Engineer: Which surface does the nanobody cover on its target, CXADR-like membrane protein isoform X4 from Lates?

Target sequence: MRHFGRLIWIVIYGISTVSCQVKVEGFISDSVLLPCIYREGPLPDQFNVHWRDKDDKIVLDINNRVQDLTTQDQVFKGRVRSFPDEYKAGNFTVVLEQARQSDSGIYECHVPKVDFQRRVQLTVAGL

Starting binder: EVQLVESGGGLVQAGGSLRLSCVASGINFRLLYMAWYRQPPGNERDWVATILVEDIQYADSVKGRFTVSRDNAKNTLYLQMNSLEPEDTATYYCWDILKNIWGQGTLVTVSS

A model of the two together, with the target as the first chain:
């Protein structure tokens, strides 16, 4: 029996602990959510999070629990939101606003201190 | 247009329970990317819970006492609040994360 209409859950059950990949779809000019939630264990008092796009460009760095926009690639400036109040709870999700078709690709959220990675495949379709 | 309307707030004694509702209107909502926040009187808005599809995260101060659920048929997000304490007194807001839309809030007052 398939999961209750959630295709990413079907993929996650079999392989989520090692190489989970979440699929996200959006349309040009919409906001899209790139999920990254760490629940595997406690977070240390100090940690970094690195969000990268398909070309290894910086979507967002979180340095020691603080969002760092100075390193963000120009293509993402002004279009990325995150949830700083939730970093301590392991929520490193970003919202990419005003999506473009060229934003399509694989994004990676990496938390080196706890050896955690989340991959998100984003597809942005035209009208 | 999208509107979020919270309800279910009120006066309750410490140790009591309340169930808050957040009804989405004006669109076909699946309530996939939502949050609950609260603003105690005279204070800044505090995070309560975040819902990302089936992944729900709670602030430490409410874990074990508050539970989020949803009813997609009614386009309603719920916050079940148990074992309420005076420190839970606040205006409670739901937030649509992708659209960046907040409801108007519902006041919860917990008396000693």
């Amino acid at each position: 029996m398939r999961h209750f209409g959630r295709l990413i859950w079907i993929v996650i059950y079999g392989i989520s602990t090692v190489s989970c990949q979440v699929k996200v779809e959006g349309f040009i000019s919409d906001s899209v959510l790139l999920p990254c939630i760490y629940r595997e264990g406690p977070l240390p008092d100090q940690f970094n999070v690195h969000w990268r796009d398909k070309d290894d460009k910086i979507v967002l760095d979180i340095n020691n629990r603080v969002q760092d926009l100075t390193t963000q690639d120009q293509v993402f400036k002004g279009r990325v939101r995150s949830f700083p109040d939730e970093y301590k709870a392991g929520n490193f999700t970003v919202v990419l606003e005003q999506a473009r078709q060229s934003d399509s690709g694989i994004y990676e959220c990496h938390v080196p201190k706890v050896d955690f990675q989340r991959r998100v495949q984003l597809t942005v379709a035209g009208l | 247009e999208v509107q979020l309307v919270e309800s279910g707030g009120g006066l309750v004694q410490a140790g009591g329970s309340l169930r808050l509702s957040c009804v989405a209107s004006g669109i076909n909502f699946r309530l996939l990317y939502m949050a609950w926040y609260r603003q105690p009187p005279g204070n800044e808005r505090d995070w309560v819970a975040t819902i990302l599809v089936e992944d729900i995260q709670y602030a430490d101060s409410v874990k074990g006492r508050f539970t989020v659920s949803r009813d997609n048929a009614k386009n309603t997000l719920y916050l079940q609040m148990n074992s309420l304490e005076p420190e839970d007194t606040a205006t409670y807001y739901c937030w649509d994360i992708l659209k960046n839309i907040w409801g108007q809030g519902t006041l919860v007052t917990v008396s000693s």

Analyst: The site spans strands around target L33 and V95, neighboring loops, and a helical stretch from D85 to A89. Every structure and effect here comes from prediction, with nothing measured. Numbering runs sequentially along each chain, without an antibody scheme. Each candidate is compared with the parent, the best design so far.

Engineer: I97V is in the binder's CDR3. The starting design has no reliable pose, so I97 has no assignable contacts. Does the candidate bind more tightly?

Analyst: Yes, far more tightly by prediction, and it becomes the parent. V97 rests on target F83 and makes a backbone hydrogen bond to target R81. Losing one carbon may let the loop sit closer.

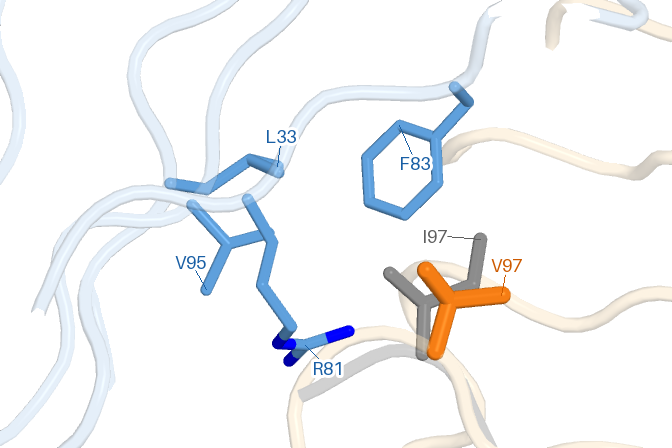
I97V with target L33, R81, F83 and V95, showing the old side chain in gray, the new in orange and the target in blue. Only one of the repeated predictions is pictured each time, with dashes for its possible hydrogen bonds; the text counts only contacts that most of the models share.

Engineer: Binder N100, also in CDR3, lies against target R81. What's the likely effect of N100K?

Analyst: Likely no real change, so the parent stays. The lysine puts a positive charge near R81 and the pose shifts. Binder V97 and L98 lose their backbone bonds to R81, while binder N28 and V53 reach target F27 and P35, perhaps compensating.

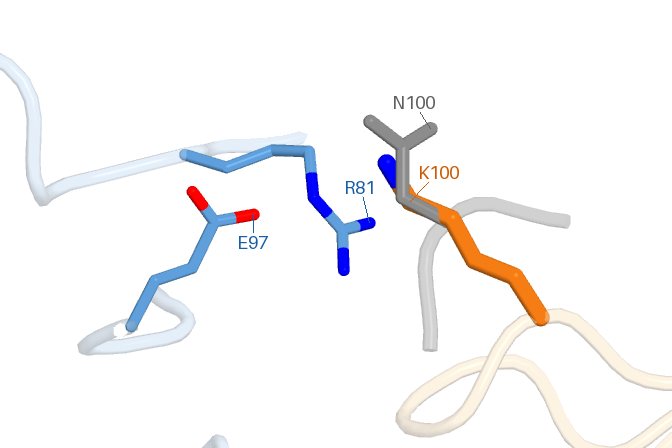
N100K with target R81 and E97.

Engineer: Binder Y33 in CDR1 packs against target L33, F83 and V95 and hydrogen-bonds to N91. Is Y33E a gain or a loss?

Analyst: Seemingly a large loss, with no dependable pose predicted. Glutamate probably fails because it replaces a broad ring with a charge among hydrophobic side chains.

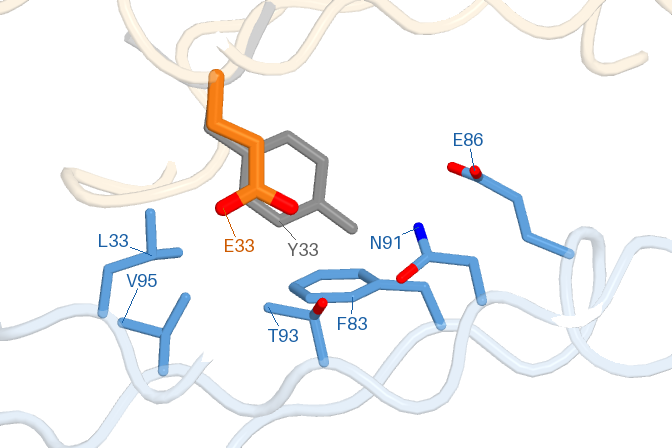
Y33E laid onto the parent's pose, with target L33, F83, E86, N91, T93 and V95.

Engineer: Binder T50 in CDR2 touches target E86 and hydrogen-bonds to it. How does T50I change binding?

Analyst: It sharply erodes predicted binding and leaves the placement uncertain. Isoleucine has no hydroxyl, so the E86 carboxylate presumably loses a partner.

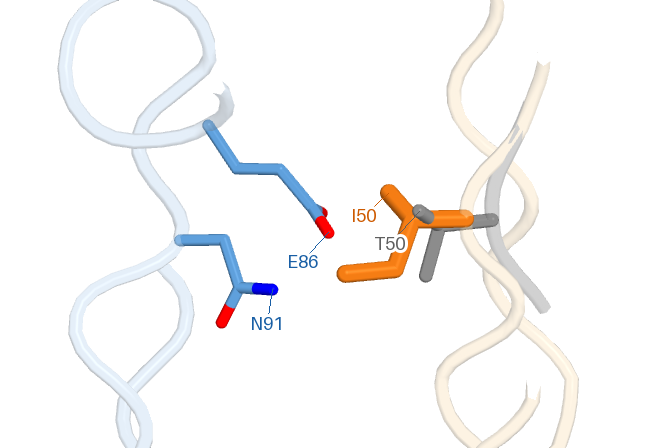
T50I laid onto the parent's pose, with target E86 and N91.

Engineer: Y33P replaces the tyrosine that meets target L33, F83, V95 and N91. Should it bind worse than the parent?

Analyst: Yes, it should be far worse, and no convincing pose emerges. Proline is uncharged, so the missing ring and hydroxyl are the likely problem it shares with glutamate.

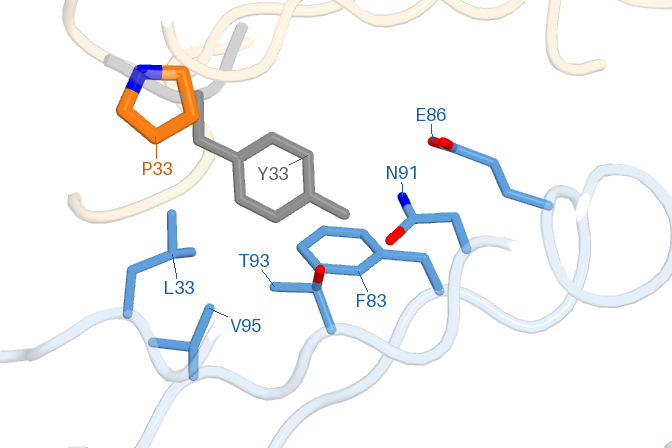
Y33P with target L33, F83, E86, N91, T93 and V95.

Engineer: Binder D55 in CDR2 leans on target I37 and forms a salt bridge with R39. Does D55S sacrifice binding strength?

Analyst: Yes, predicted strength drops. The pose moves and serine only grazes I37 and R39, probably being too short and lacking the charge to hold the arginine.

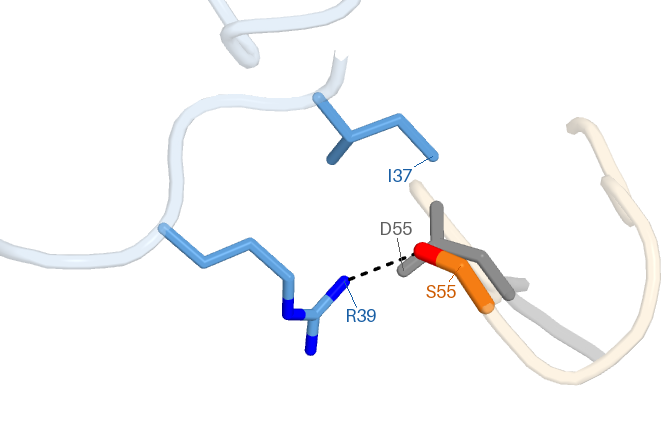
D55S with target I37 and R39.

Engineer: Binder L52 in CDR2 nestles against target L33, I37 and T93. Does the L52E candidate bind more tightly?

Analyst: No, modelled binding is much weaker, without a trustworthy pose. This largely nonpolar patch probably suits leucine far better than a carboxylate, which is costly to strip of water.

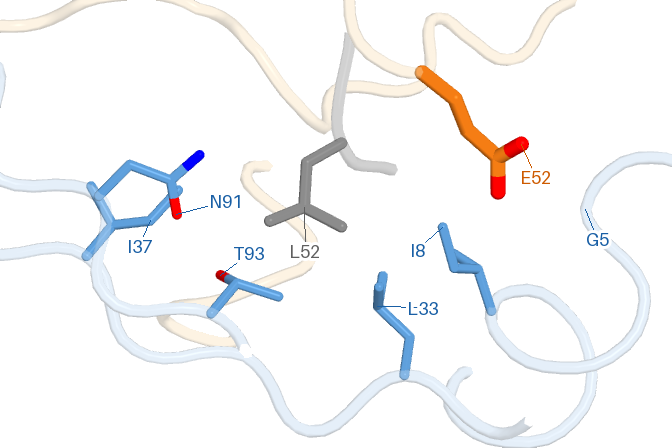
L52E with target G5, I8, L33, I37, N91 and T93.

Engineer: What's the likely effect of L52Y with N100S? The leucine contacts target L33, I37 and T93, and the asparagine contacts R81.

Analyst: Likely a heavy loss, and the binder has no settled position. Tyrosine may crowd the leucine's space, but the two substitutions can't be separated.

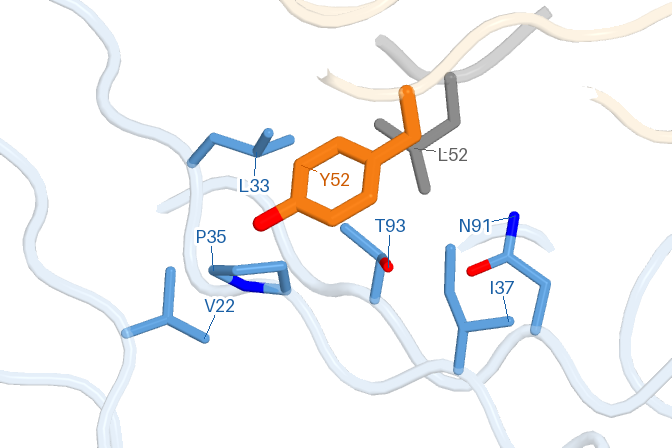
L52Y with target V22, L33, P35, I37, N91 and T93.

Engineer: D55P replaces the aspartate that touches target I37 and pairs with R39. Gain or loss?

Analyst: Seemingly a severe loss, with no reliable complex predicted. Like serine, proline cannot make the salt bridge, and it may also distort the CDR2 backbone.

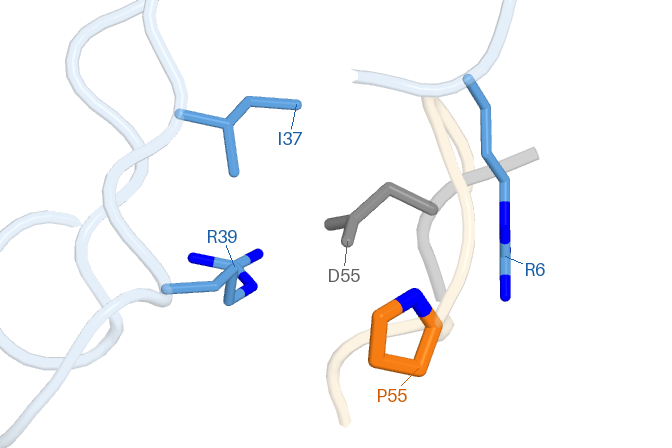
D55P laid onto the parent's pose, with target R6, I37 and R39.

Engineer: Binder V53 in CDR2 touches target I10. How does V53Y change binding?

Analyst: It boosts predicted binding, and this candidate becomes the parent. In a shifted pose, Y53 lies on target L33 and P35, while binder L52 gives up L33. The larger ring plausibly covers nonpolar surface that valine does not reach.

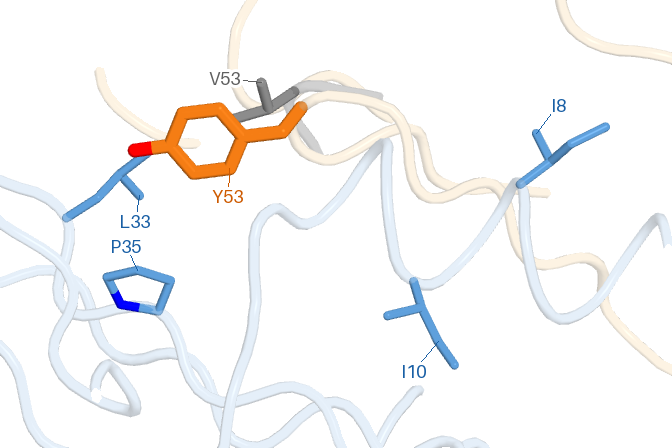
V53Y with target I8, I10, L33 and P35.

Engineer: T50L comes with L98I. Binder T50 bonds to target E86, while L98 in CDR3 touches target S31, V32, L33 and V95 and makes a backbone bond to R81. Should the pair bind worse?

Analyst: Yes, much worse in the prediction, which finds no firm pose. Leucine at 50 lacks a hydrogen-bond donor, as isoleucine does, and the earlier branching of I98 could disturb packing. Either may be responsible.

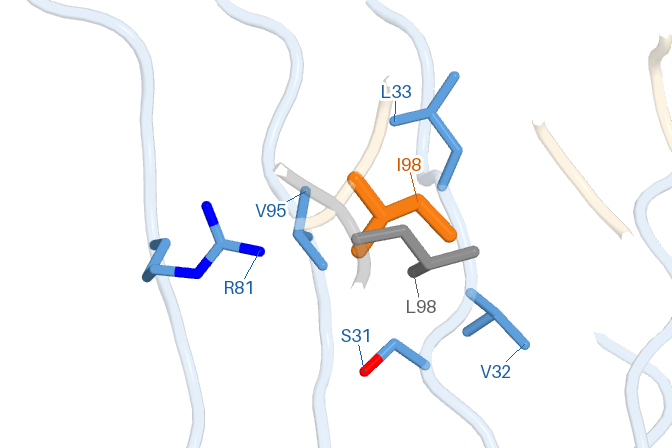
L98I with target S31, V32, L33, R81 and V95.

Engineer: In the parent carrying Y53, binder N100 still meets target R81. Does N100K sacrifice strength here?

Analyst: Yes, computed strength falls. The pose shifts and K100 has no lasting contact. Binder N28 and Y53 gain target F27 and V22, but binder Y33, Y37 and W47 lose target T93, D85 and E86, respectively. Those losses may outweigh the gains.

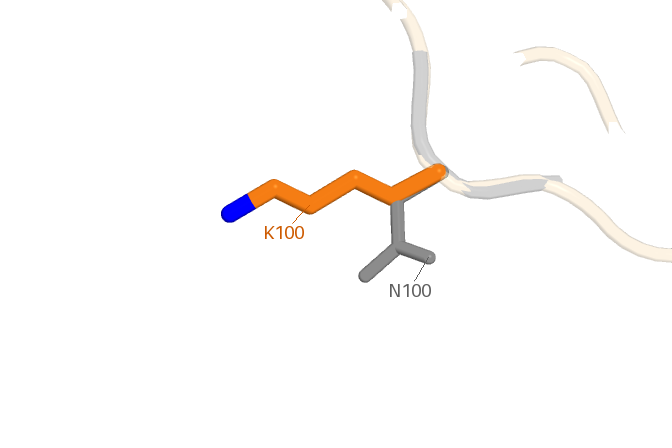
N100K with the parent laid onto the new pose and no target residue near enough to draw.

Engineer: L52G is paired with E54D in CDR2. Binder L52 touches target I37 and T93, and E54 has no consistent contact. Does this candidate bind more tightly?

Analyst: No, expected binding is far weaker and the pose is unresolved. Removing leucine's packing is the likelier cause, though this pair alone can't establish it.

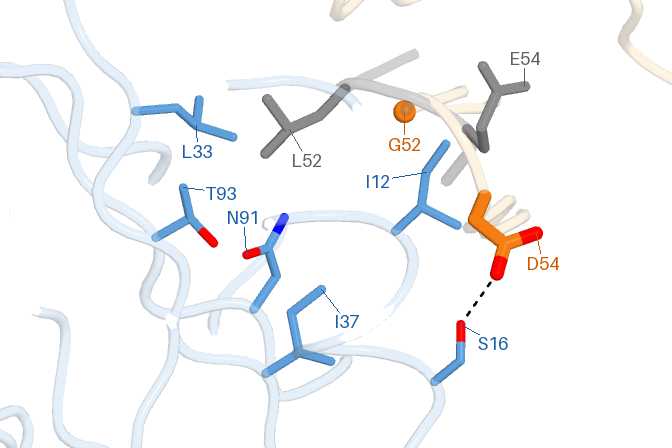
L52G and E54D with target I12, S16, L33, I37, N91 and T93.

Engineer: What's the likely effect of T50H, replacing the threonine bonded to target E86?

Analyst: Likely little change, and the parent stays. Histidine keeps both the packing and the hydrogen bond to E86. Set beside isoleucine and leucine, it suggests that a donor matters more here than size.

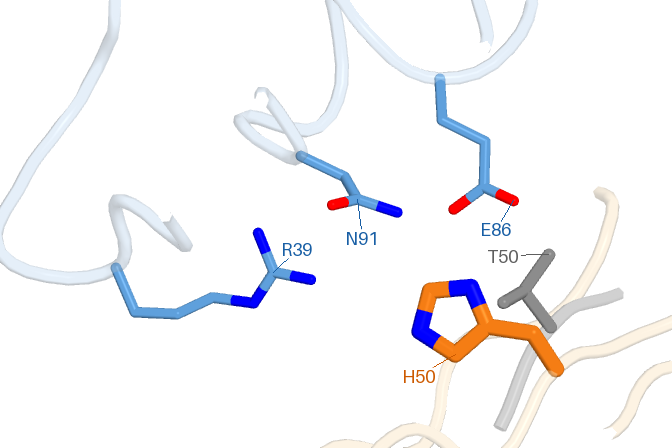
T50H with target R39, E86 and N91.

Engineer: I56T and Q57F come together in CDR2. Binder I56 has no stable contact, and Q57 touches target R39 and A89. Gain or loss?

Analyst: Seemingly a large gain in predicted binding, making this the parent. T56 forms a backbone hydrogen bond to R39, and F57 spreads over target I37, R39, A89 and N91. The bond may steady the loop while the ring buries more surface, but neither substitution can take sole credit.

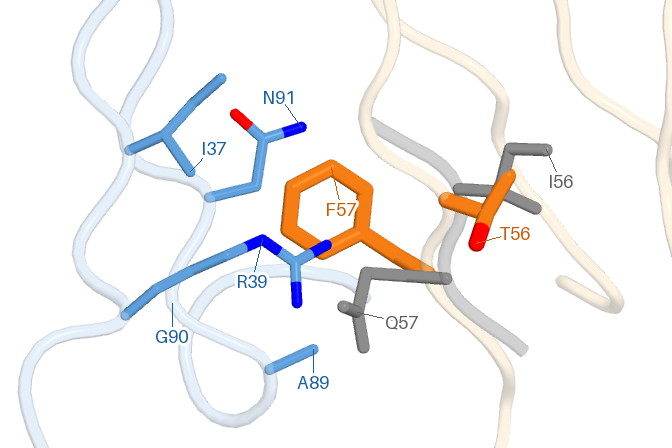
I56T and Q57F with target I37, R39, A89, G90 and N91.

Engineer: With T56 and F57 in place, how does N100K change binding? The asparagine still rests on target R81.

Analyst: It leaves predicted binding about as is, so N100 stays. K100 touches R81 and forms a salt bridge with target E97, which may offset the repulsion from the arginine. Binder Y33, W95 and L98 also lose target T93, F83 and S31, respectively.

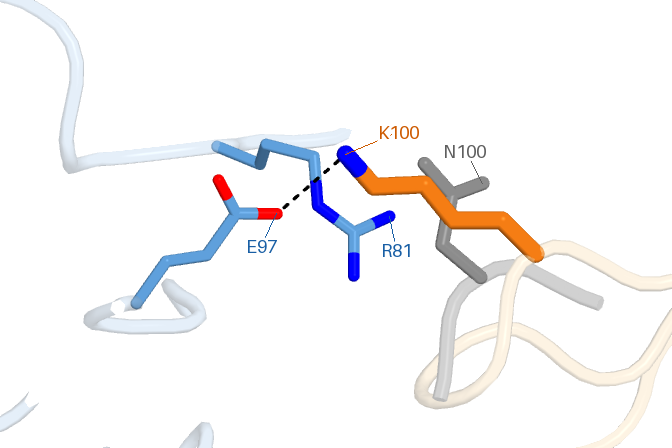
N100K with target R81 and E97.

Engineer: Should N100G, which removes that side chain beside target R81, bind worse than the parent?

Analyst: Yes, it should bind worse. Glycine keeps no steady hold on the target. Touching R81 may help modestly, or glycine may loosen CDR3.

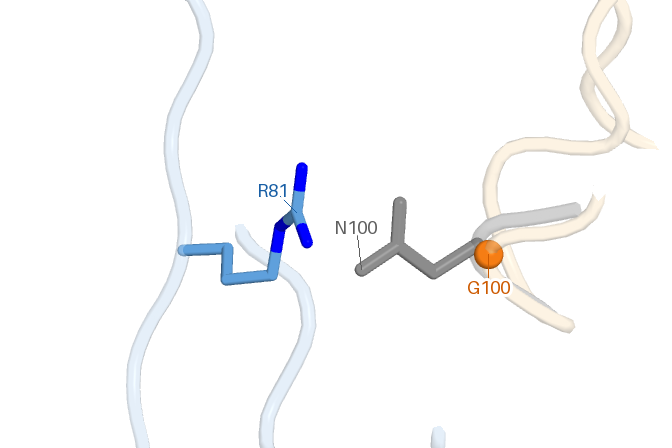
N100G with target R81.

Engineer: Does L52G alone sacrifice strength? The leucine sits against target I37 and T93.

Analyst: Yes, a great deal of predicted strength. G52 makes no persistent contact, binder Y33 loses target F83 and T93, and Y53 loses target P35. Leucine therefore seems to support its neighbors' packing, and its removal could alone explain the result with E54D.

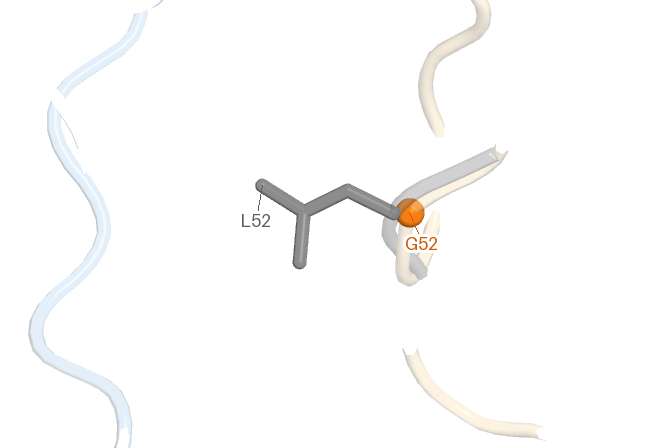
L52G with the parent laid onto the new pose and no target residue near enough to draw.

Engineer: Y53Q comes with V97Y. Binder Y53 covers target L33 and P35, while V97 touches F83 and bonds to R81 through the backbone. Does this candidate bind more tightly?

Analyst: No, predicted binding is essentially unchanged, and the parent stays. Y97 keeps valine's contacts and adds a hydrogen bond to target E86. Q53 loses its grip, and binder Y33 loses target F83, N91 and T93. Gains and losses may cancel. Since tyrosine fits at 97, small size alone cannot readily explain valine's advantage over isoleucine.

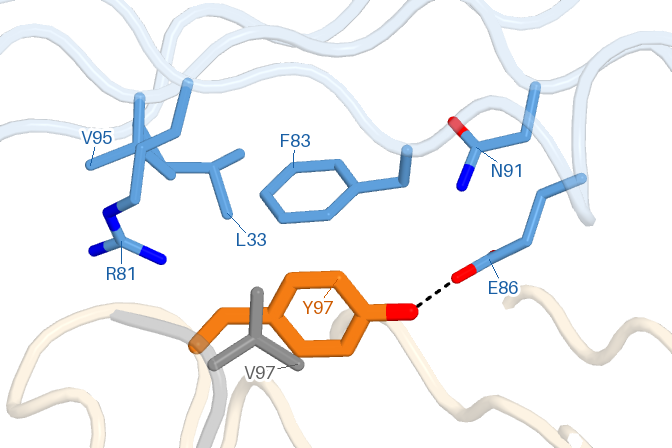
V97Y with target L33, R81, F83, E86, N91 and V95.

Engineer: Which design comes out best overall?

Analyst: The one carrying I97V, V53Y, I56T and Q57F. It has a confidently modelled interface and is predicted to bind far better than the start.

Final sequence: EVQLVESGGGLVQAGGSLRLSCVASGINFRLLYMAWYRQPPGNERDWVATILYEDTFYADSVKGRFTVSRDNAKNTLYLQMNSLEPEDTATYYCWDVLKNIWGQGTLVTVSS

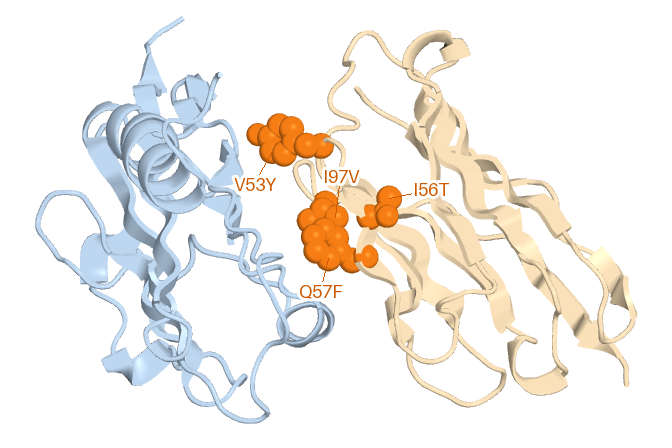
The final complex, with the target pale blue, the binder pale orange and side chains that differ from the start as orange spheres.

Engineer: What does this target want from a binder?

Analyst: The predictions favor nonpolar packing bordered by polar partners. Binder Y33 supplies a ring for target L33, F83 and T93, plus a hydrogen bond to N91. Leucine at 52 fits target I37 and T93, tyrosine at 53 covers L33 and P35, and T56 with F57 engages the area around R39. In CDR3, binder W95 and V97 meet target F83, L98 covers the strand around L33, and both 97 and 98 make backbone bonds to R81.

The favored polar partners are a donor at binder 50, threonine or histidine, for target E86, and aspartate at 55 for R39. In the framework, binder Y37, W47 and D60 engage target D85, E86 and K88, though no substitution tests them.

The predictions argue against losing the ring at binder 33, putting charge or glycine at 52, placing an aliphatic side chain at 50, or removing the acid at 55. At 100 they favor keeping asparagine, since glycine costs predicted binding and lysine at best breaks even.